Researcher: How does a binder cover an oily patch while accommodating the charges and backbone groups around it? That is the problem at this site on the NmrA-like domain-containing protein.

The target sequence is: MSKILLFNATGMQGTSIAQYLKAKGHEIIAPVRSDQKQAQMEANGYDAFVTDYSLNSLVPQLKSVDKVVLQIPAQIAPSAMIDIAQKCITAILEAGYPDTVFVISSTLPDQKVGVPSVDARVTMKDLSLENLPKTPILSATEYLENFSTAYRAAILDNGIIPQTIPADYPVNYLSWTDLAQYVGAALFTDSLEGKLYRIGGNKGMTGNDLAKRLGIVLGKELHYAPITHAELAGFLTPILGEGVAKDYAEFYEYQDTQGQHLLNPDTSEIRKLLGIALPTFEQWASVAFGV

The starting minibinder is: MEREFSAEFNDEDADEVVEFLKKFLSPEDYNLLLKMAGAPGDEEGFKDFLKDNDPADVVKFFISFIHVVRVIRKENGDDDDDSLSWLKAAQ

Predicted structure:
């Protein structure tokens, strides 16, 4: 049994990591941003504390744990991601550097590319490599749960799989429970170094493959039909403001063009190194869609 | 400002988003949006959806909604343009 501080535990992927680690007999402590989020985590059986990411709020809690899972919640503003990452890394160091695994999803190139939200991820990676030299960084791809949550109604009610990624481009999707397996293995292995490891599911799948395979599971004819980045920007501008909408469109354009290879890593070596056996897509889909 | 959206949607953000959507969308499209968010006919439930989810997941939800509207309009023979004409009117 270890005591584990899990950043970003309130989101669905963080909850999956928490559930996995608790099922292994570990104690979870979750930093959260509000009393409401604290009550939610405690109602689900986890310890939680409110933080503004200040050293005074983080360091005492970090000193009390054996291990840390660092995750920075996706932020609308790229500078906010960097600021939170810097505060967390500083606090981890001040706490005596408990064993840490850093998860960074998704589009994470080795070098900055001139796209602010992508470059923020590169900055977070570089801050970790420089300041947390023993910490493995797990770079995930795209989550299968996008299809069972955000896109669920479009799929079930209209037979449409919306997405921005071109239909013939493969993505090595992973589930939230796959991520939890990677994190769990990484926290307790001696086999990883303080460097970047690209993780994902078993094998890449195009949007056309996804439509076919999911369609068989659901007994429905499905169509994978991506929207343009201009359409996305146009819709988001009145809602989020022109600057934020532009940033999202640029992120997806990079992801879907120059950065697409980052979403389709070969994971056979890392899965073997960590001793991970992942479910098939059909096994995930049957559970996620209740079939 | 960018920092205002660095975290979750607050109550004021949710109110503003709903106000914009009601002005831009037909009643039919707005009702579809709420249904897709799991809050059919429940505007307060939709505001909760906006506040309870990561902004990135909310953006993915809007991607889904945009595409569903395009398909429905095309199937009904109501397809003026695959671009989102109601977004053009908002400019």
């Amino acid at each position: 049994m270890s005591k584990i501080l899990l950043f970003n535990a309130t989101g669905m992927q963080g909850t999956s990591i928490a559930q996995y680690l608790k099922a292994k007999g570990h104690e979870i402590i979750a930093p959260v941003r509000s009393d409401q989020k604290q009550a939610q985590m405690e109602a689900n059986g986890y310890d939680a504390f409110v933080t503004d990411y200040s050293l005074n709020s983080l360091v005492p809690q970090l000193k009390s744990v054996d291990k840390v899972v660092l995750q920075i919640p996706a932020q609308i503003a790229p500078s906010a991601m960097i600021d939170i990452a810097q505060k967390c890394i500083t606090a981890i160091l001040e706490a005596g550097y408990p064993d840490t695994v850093f998860v960074i999803s998704s589009t994470l190139p080795d070098q900055k590319v001139g796209v602010p939200s992508v470059d923020a991820r590169v900055t977070m990676k570089d801050l970790s490599l420089e300041n947390l030299p023993k910490t493995p960084i797990l770079s995930a791809t795209e989550y299968l749960e996008n299809f069972s949550t955000a896109y669920r109604a479009a799929i079930l009610d209209n037979g449409i799989i919306p997405q921005t990624i071109p239909a013939d481009y493969p993505v090595n999707y992973l589930s939230w429970t796959d991520l939890a397996q990677y994190v769990g293995a990484a926290l307790f292995t001696d086999s990883l170094e303080g460097k970047l490891y690209r993780i994902g599911g078993n094998k890449g799948m195009t949007g056309n493959d996804l439509a076919k395979r999911l369609g068989i599971v659901l007994g429905k004819e499905l169509h994978y039909a991506p929207i343009t980045h201009a359409e996305l920007a146009g819709f988001l501008t009145p809602i989020l403001g022109e600057g934020v909408a532009k940033d999202y469109a640029e992120f997806y354009e990079y992801q879907d063009t120059q950065g697409q290879h980052l979403l389709n890593p070969d994971t056979s070596e890392i899965r073997k190194l960590l001793g991970i056996a992942l479910p098939t897509f059909e096994q995930w889909a049957s559970v996620a869609f209740g079939v | 400002m960018e920092r205002e959206f660095s975290a979750e949607f607050n109550d004021e953000d949710a109110d503003e988003v709903v106000e914009f959507l009601k002005k831009f969308l037909s009643p039919e499209d707005y009702n579809l949006l709420l249904k897709m968010a799991g809050a059919p006919g429940d505007e307060e439930g939709f505001k909760d959806f906006l506040k309870d989810n990561d902004p990135a997941d909310v953006v993915k939800f809007f991607i889904s909604f945009i595409h569903v509207v395009r398909v429905i309009r095309k199937e009904n023979g109501d397809d003026d343009d695959d671009s989102l004409s109601w977004l053009k009117a908002a400019q």

Modeller: All structures and binding effects here come from computation, not measurement. The binder's fourth helix supplies most of the starting contacts.

Researcher: Does the binder edit p.Ser83Lys tend to improve or spoil binding?

Modeller: It is predicted to do neither. Ser83, in a loop, only grazes target Glu231, and lysine finds no lasting partner despite its opposite charge. New contacts elsewhere, including a salt bridge from binder Lys60 to target Glu142, bring no clear benefit, so the starting design stays.

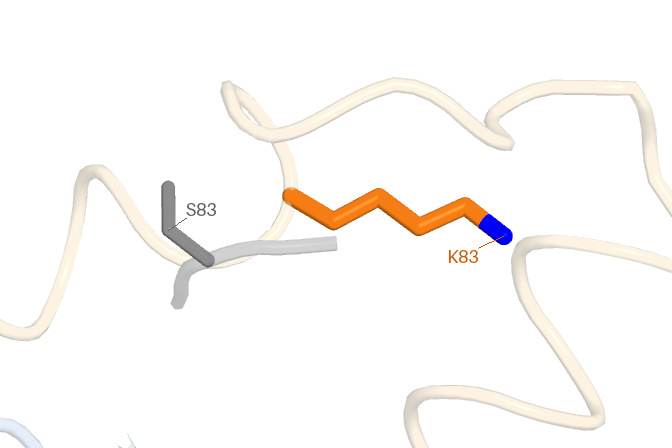
The p.Ser83Lys site, with the old binder overlaid on the new pose, the old side chain gray and the new orange; target residues, otherwise blue, are too distant to appear. These views use one predicted model apiece and draw its polar contacts as dashes; some don't hold up in repeat predictions, and the text doesn't count them.

Researcher: Is the p.Phe24His variant a weaker or stronger partner?

Modeller: Apparently neither, in the predictions. Phe24, in the first helix, rests against target Pro238, and the more polar histidine lets go. That contact seems dispensable here, but the edit is not kept.

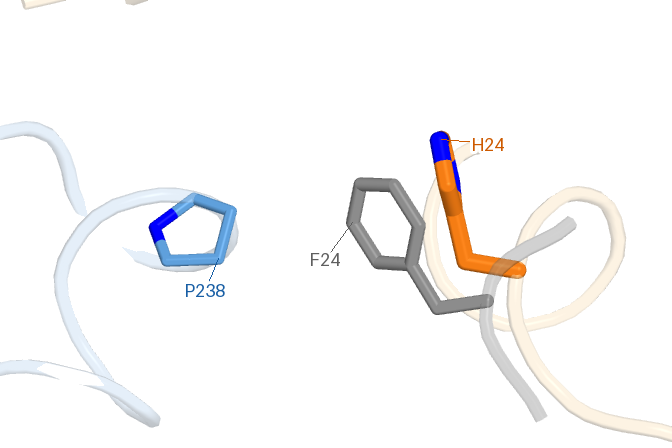
The p.Phe24His edit beside target Pro238.

Researcher: What is the net effect of p.Lys60Arg?

Modeller: No net effect on computed binding, so lysine stays. In the fourth helix, both positive side chains lie against target Asn146 and Tyr151. Arginine lacks lysine's hydrogen bond to that asparagine, suggesting the bond contributes little.

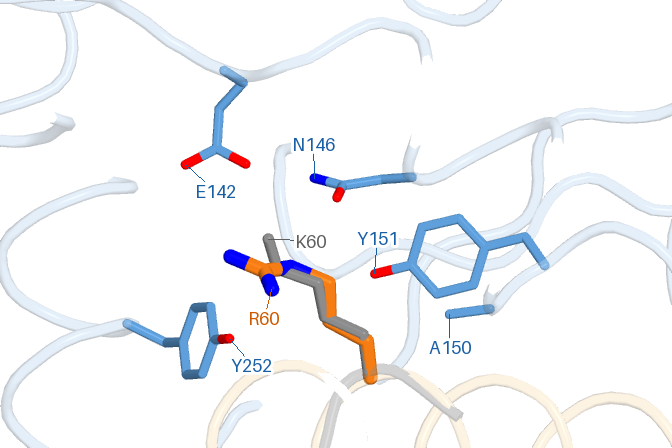
The p.Lys60Arg edit among target Glu142, Asn146, Ala150, Tyr151 and Tyr252.

Researcher: Does p.Glu8Lys improve or worsen binding?

Modeller: It worsens predicted binding and is dropped. Loop residue Glu8 just brushes target Lys37, while lysine holds no stable contact. Binder Phe24, Pro55 and Ser64 lose contacts, though Ala56 and Lys60 gain some. Removing a negative charge near the target's lysine may be unfavorable, but that is an inference.

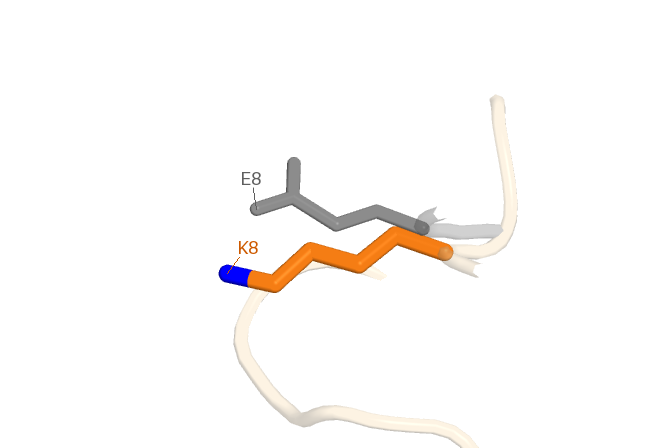
The p.Glu8Lys site, old binder overlaid on the new pose, with no target residue near enough to draw.

Researcher: Does p.Val71Glu improve complementarity?

Modeller: No, modelled binding is about unchanged, and valine remains. Either residue at this fourth-helix position leans on target Ile160, perhaps because glutamate's methylene groups can stand in for a small hydrophobic side chain.

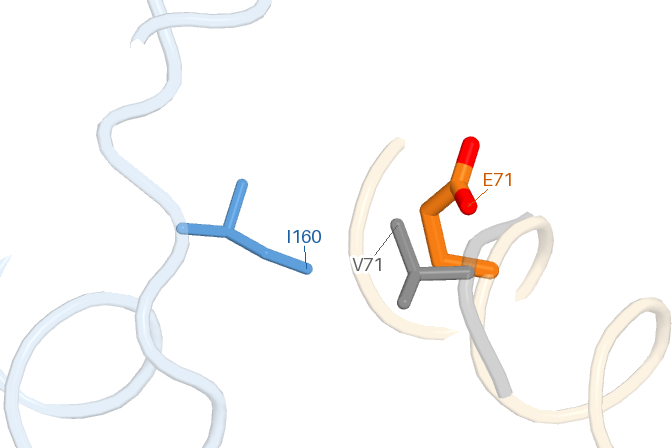
The p.Val71Glu edit beside target Ile160.

Researcher: Does p.His67Gln tend to help binding or spoil it?

Modeller: It helps predicted binding greatly, and this variant becomes the best design so far. His67, in the fourth helix, touches target Ile160, Pro162, Ala225 and Ile227 and hydrogen-bonds to the Ala225 backbone. Glutamine keeps that bond and the packing with target Pro162 and Ile227. Elsewhere, binder Phe9 reaches target Ile76, while binder Phe24 loses its contact and Lys60 its hydrogen bond. A flexible amide may fit this largely nonpolar spot better than a rigid ring, though the contacts alone don't explain so large a gain.

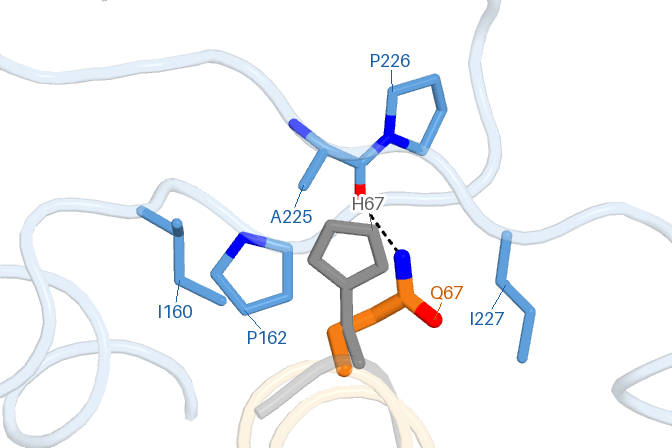
The p.His67Gln edit among target Ile160, Pro162, Ala225, Pro226 and Ile227.

Researcher: With Gln67 in place, does p.Asp54Ser make a weaker or stronger partner?

Modeller: Neither, the predictions suggest. Loop residue Asp54 skims target Ala74, whereas serine settles against target Gln75. Binder Phe5 trades target Ile76 and Leu240 for Asp247 and Tyr248, among other shifts that may cancel out. Aspartate stays.

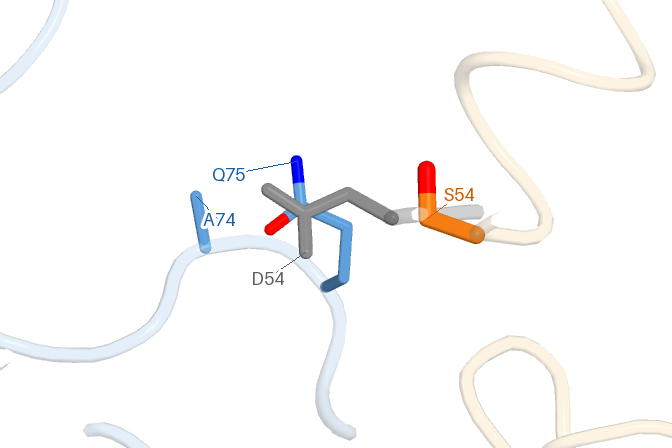
The p.Asp54Ser edit beside target Ala74 and Gln75.

Researcher: What is the net effect of p.Asp54Arg instead?

Modeller: Essentially none on predicted binding, so it is also set aside. Arginine gives up the faint touch on target Ala74 without finding another partner. Negative, neutral and positive residues fare alike, so charge seems unimportant here.

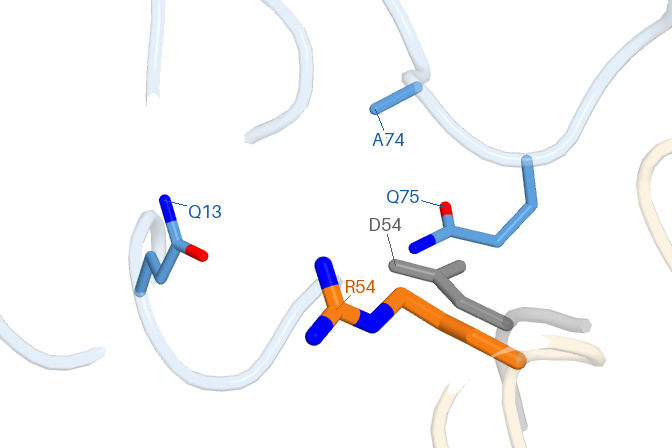
The p.Asp54Arg edit with target Gln13, Ala74 and Gln75.

Researcher: Can you tell me whether p.Arg70Lys improves or worsens binding?

Modeller: It improves computed binding and is carried forward with Gln67. Arg70, in the fourth helix, forms a salt bridge with target Glu231. Lysine preserves the bridge and also packs against that glutamate, so its shorter side chain may suit the spacing. Binder Phe24 also gains contact with target Phe235 and Pro238, and binder Met36 with target Ala153, which could contribute.

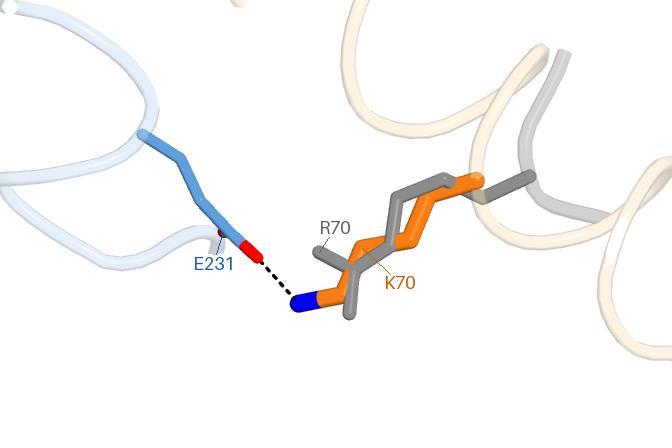
The p.Arg70Lys edit beside target Glu231.

Researcher: Does p.Phe62Asn improve the fit at the interface?

Modeller: No, predicted binding is far worse, and phenylalanine stays. From the fourth helix, its ring covers target Phe235 and Leu236, while asparagine reaches only the former. Binder Phe24 and Pro55 lose contacts too, although Val59 and Ile63 gain some. A small polar amide probably covers this oily surface poorly and is costly to remove from water.

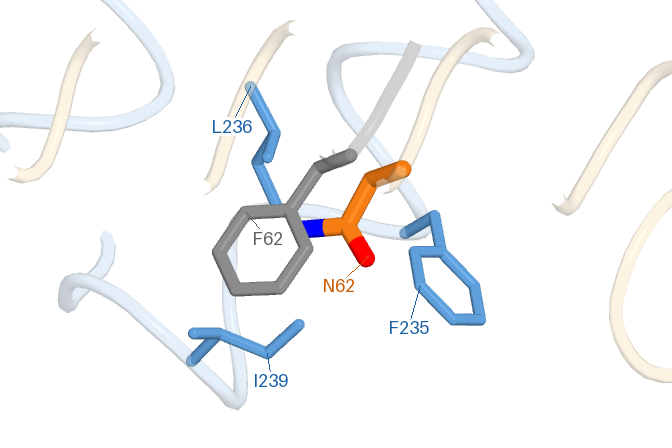
The p.Phe62Asn edit with target Phe235, Leu236 and Ile239.

Researcher: Would p.Glu8Trp tend to improve or spoil binding?

Modeller: It is predicted to spoil it, so Glu8 remains. Tryptophan exchanges the glancing contact with target Lys37 for packing on target Leu240. However, binder Phe5 loses that same leucine, and binder Phe24 and Met36 each lose a contact. Since lysine also does worse here, glutamate may help position the loop or offer a useful charge.

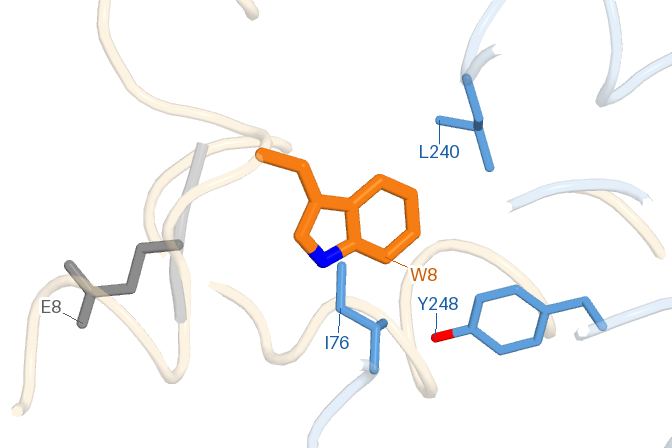
The p.Glu8Trp edit, old binder overlaid on the new pose, with target Ile76, Leu240 and Tyr248.

Researcher: Is the p.Lys88Arg variant a weaker or stronger partner?

Modeller: Its expected binding about matches the best design so far, which stands. Neither side chain engages the target consistently from this fifth-helix position, and the charge is conserved.

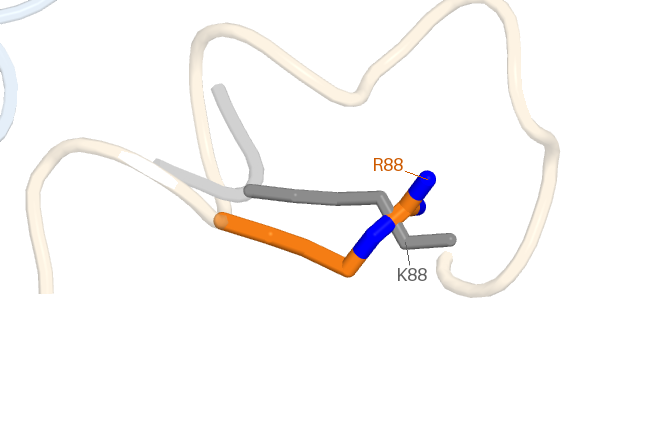
The p.Lys88Arg site, with no target residue near enough to draw.

Researcher: What does p.Gln91Glu do to binding overall?

Modeller: It has no net predicted effect and is not kept. Gln91, at the binder's tail, scarcely meets target Glu231. Glutamate makes no persistent contact, so the like charges can presumably stay apart.

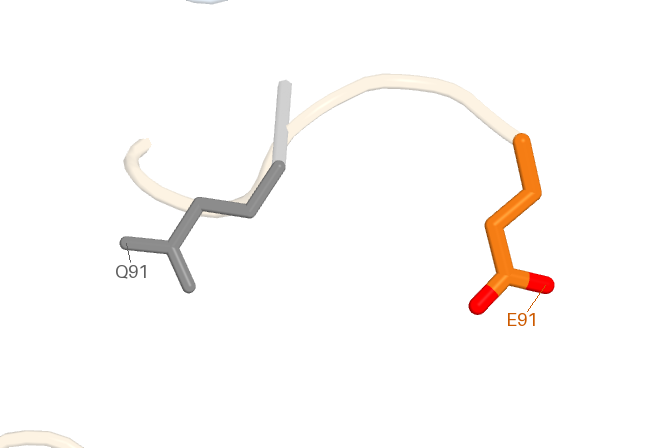
The p.Gln91Glu site, old binder overlaid on the new pose, with no target residue in range.

Researcher: Can you tell me whether p.Phe20Arg improves or worsens binding to the target?

Modeller: It improves predicted binding and is kept. Phe20, in the first helix, lies against target Pro238. Arginine instead packs against target Ile239 and hydrogen-bonds to its backbone, which a phenyl ring cannot do. Binder Phe9 also regains target Ile76. These gains apparently outweigh binder Val17 leaving target Ile239 and binder Gln67 losing its hydrogen bond.

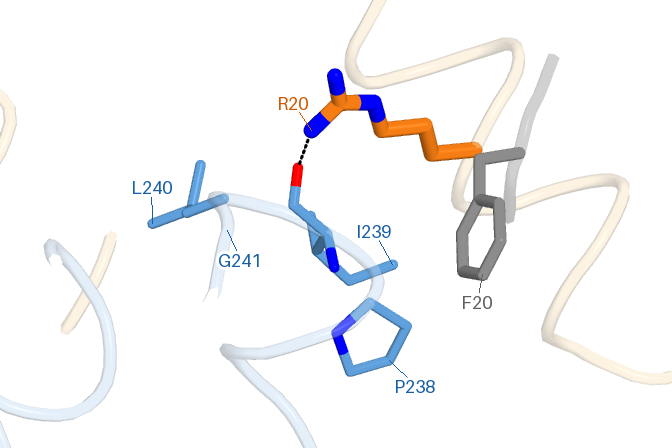
The p.Phe20Arg edit with target Pro238, Ile239, Leu240 and Gly241.

Researcher: Which design is best overall?

Modeller: The variant with p.Phe20Arg + p.His67Gln + p.Arg70Lys, whose interface is confidently modelled and whose predicted binding is far better than the start's.

Its sequence is: MEREFSAEFNDEDADEVVERLKKFLSPEDYNLLLKMAGAPGDEEGFKDFLKDNDPADVVKFFISFIQVVKVIRKENGDDDDDSLSWLKAAQ

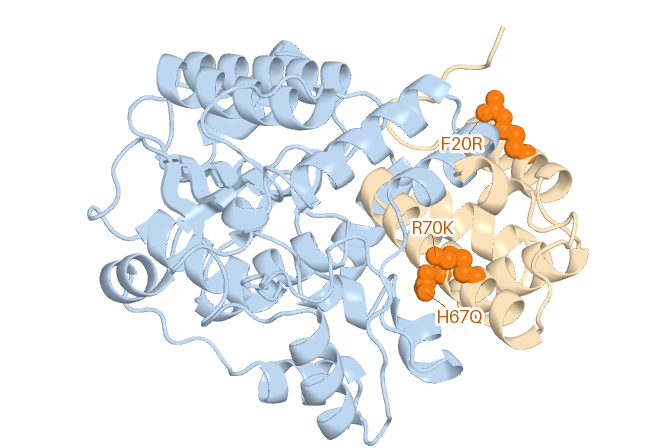
The final complex, with the target pale blue, the binder pale orange and the side chains that differ from the start as orange spheres.

Researcher: So what does this target want from a binder?

Modeller: The predictions favor a hydrophobic core, with a large nonpolar side chain like binder Phe62 over target Phe235 and Leu236. Binder Val59, Ile63, Phe65, Ile66 and Trp86 extend that core, and Phe5 and Phe9 cover target Ile76 and Leu240, though no variant tests those binder positions.

Around the core, they favor glutamine at binder position 67 near target Ala225 and Ile227, lysine at 70 against target Glu231, and arginine at 20 reaching the backbone of target Ile239. They argue against a small polar residue at binder position 62, and against replacing Glu8 with lysine or tryptophan, however slight its contact looks. The edits at binder positions 24, 54, 60, 71, 83, 88 and 91 make little predicted difference.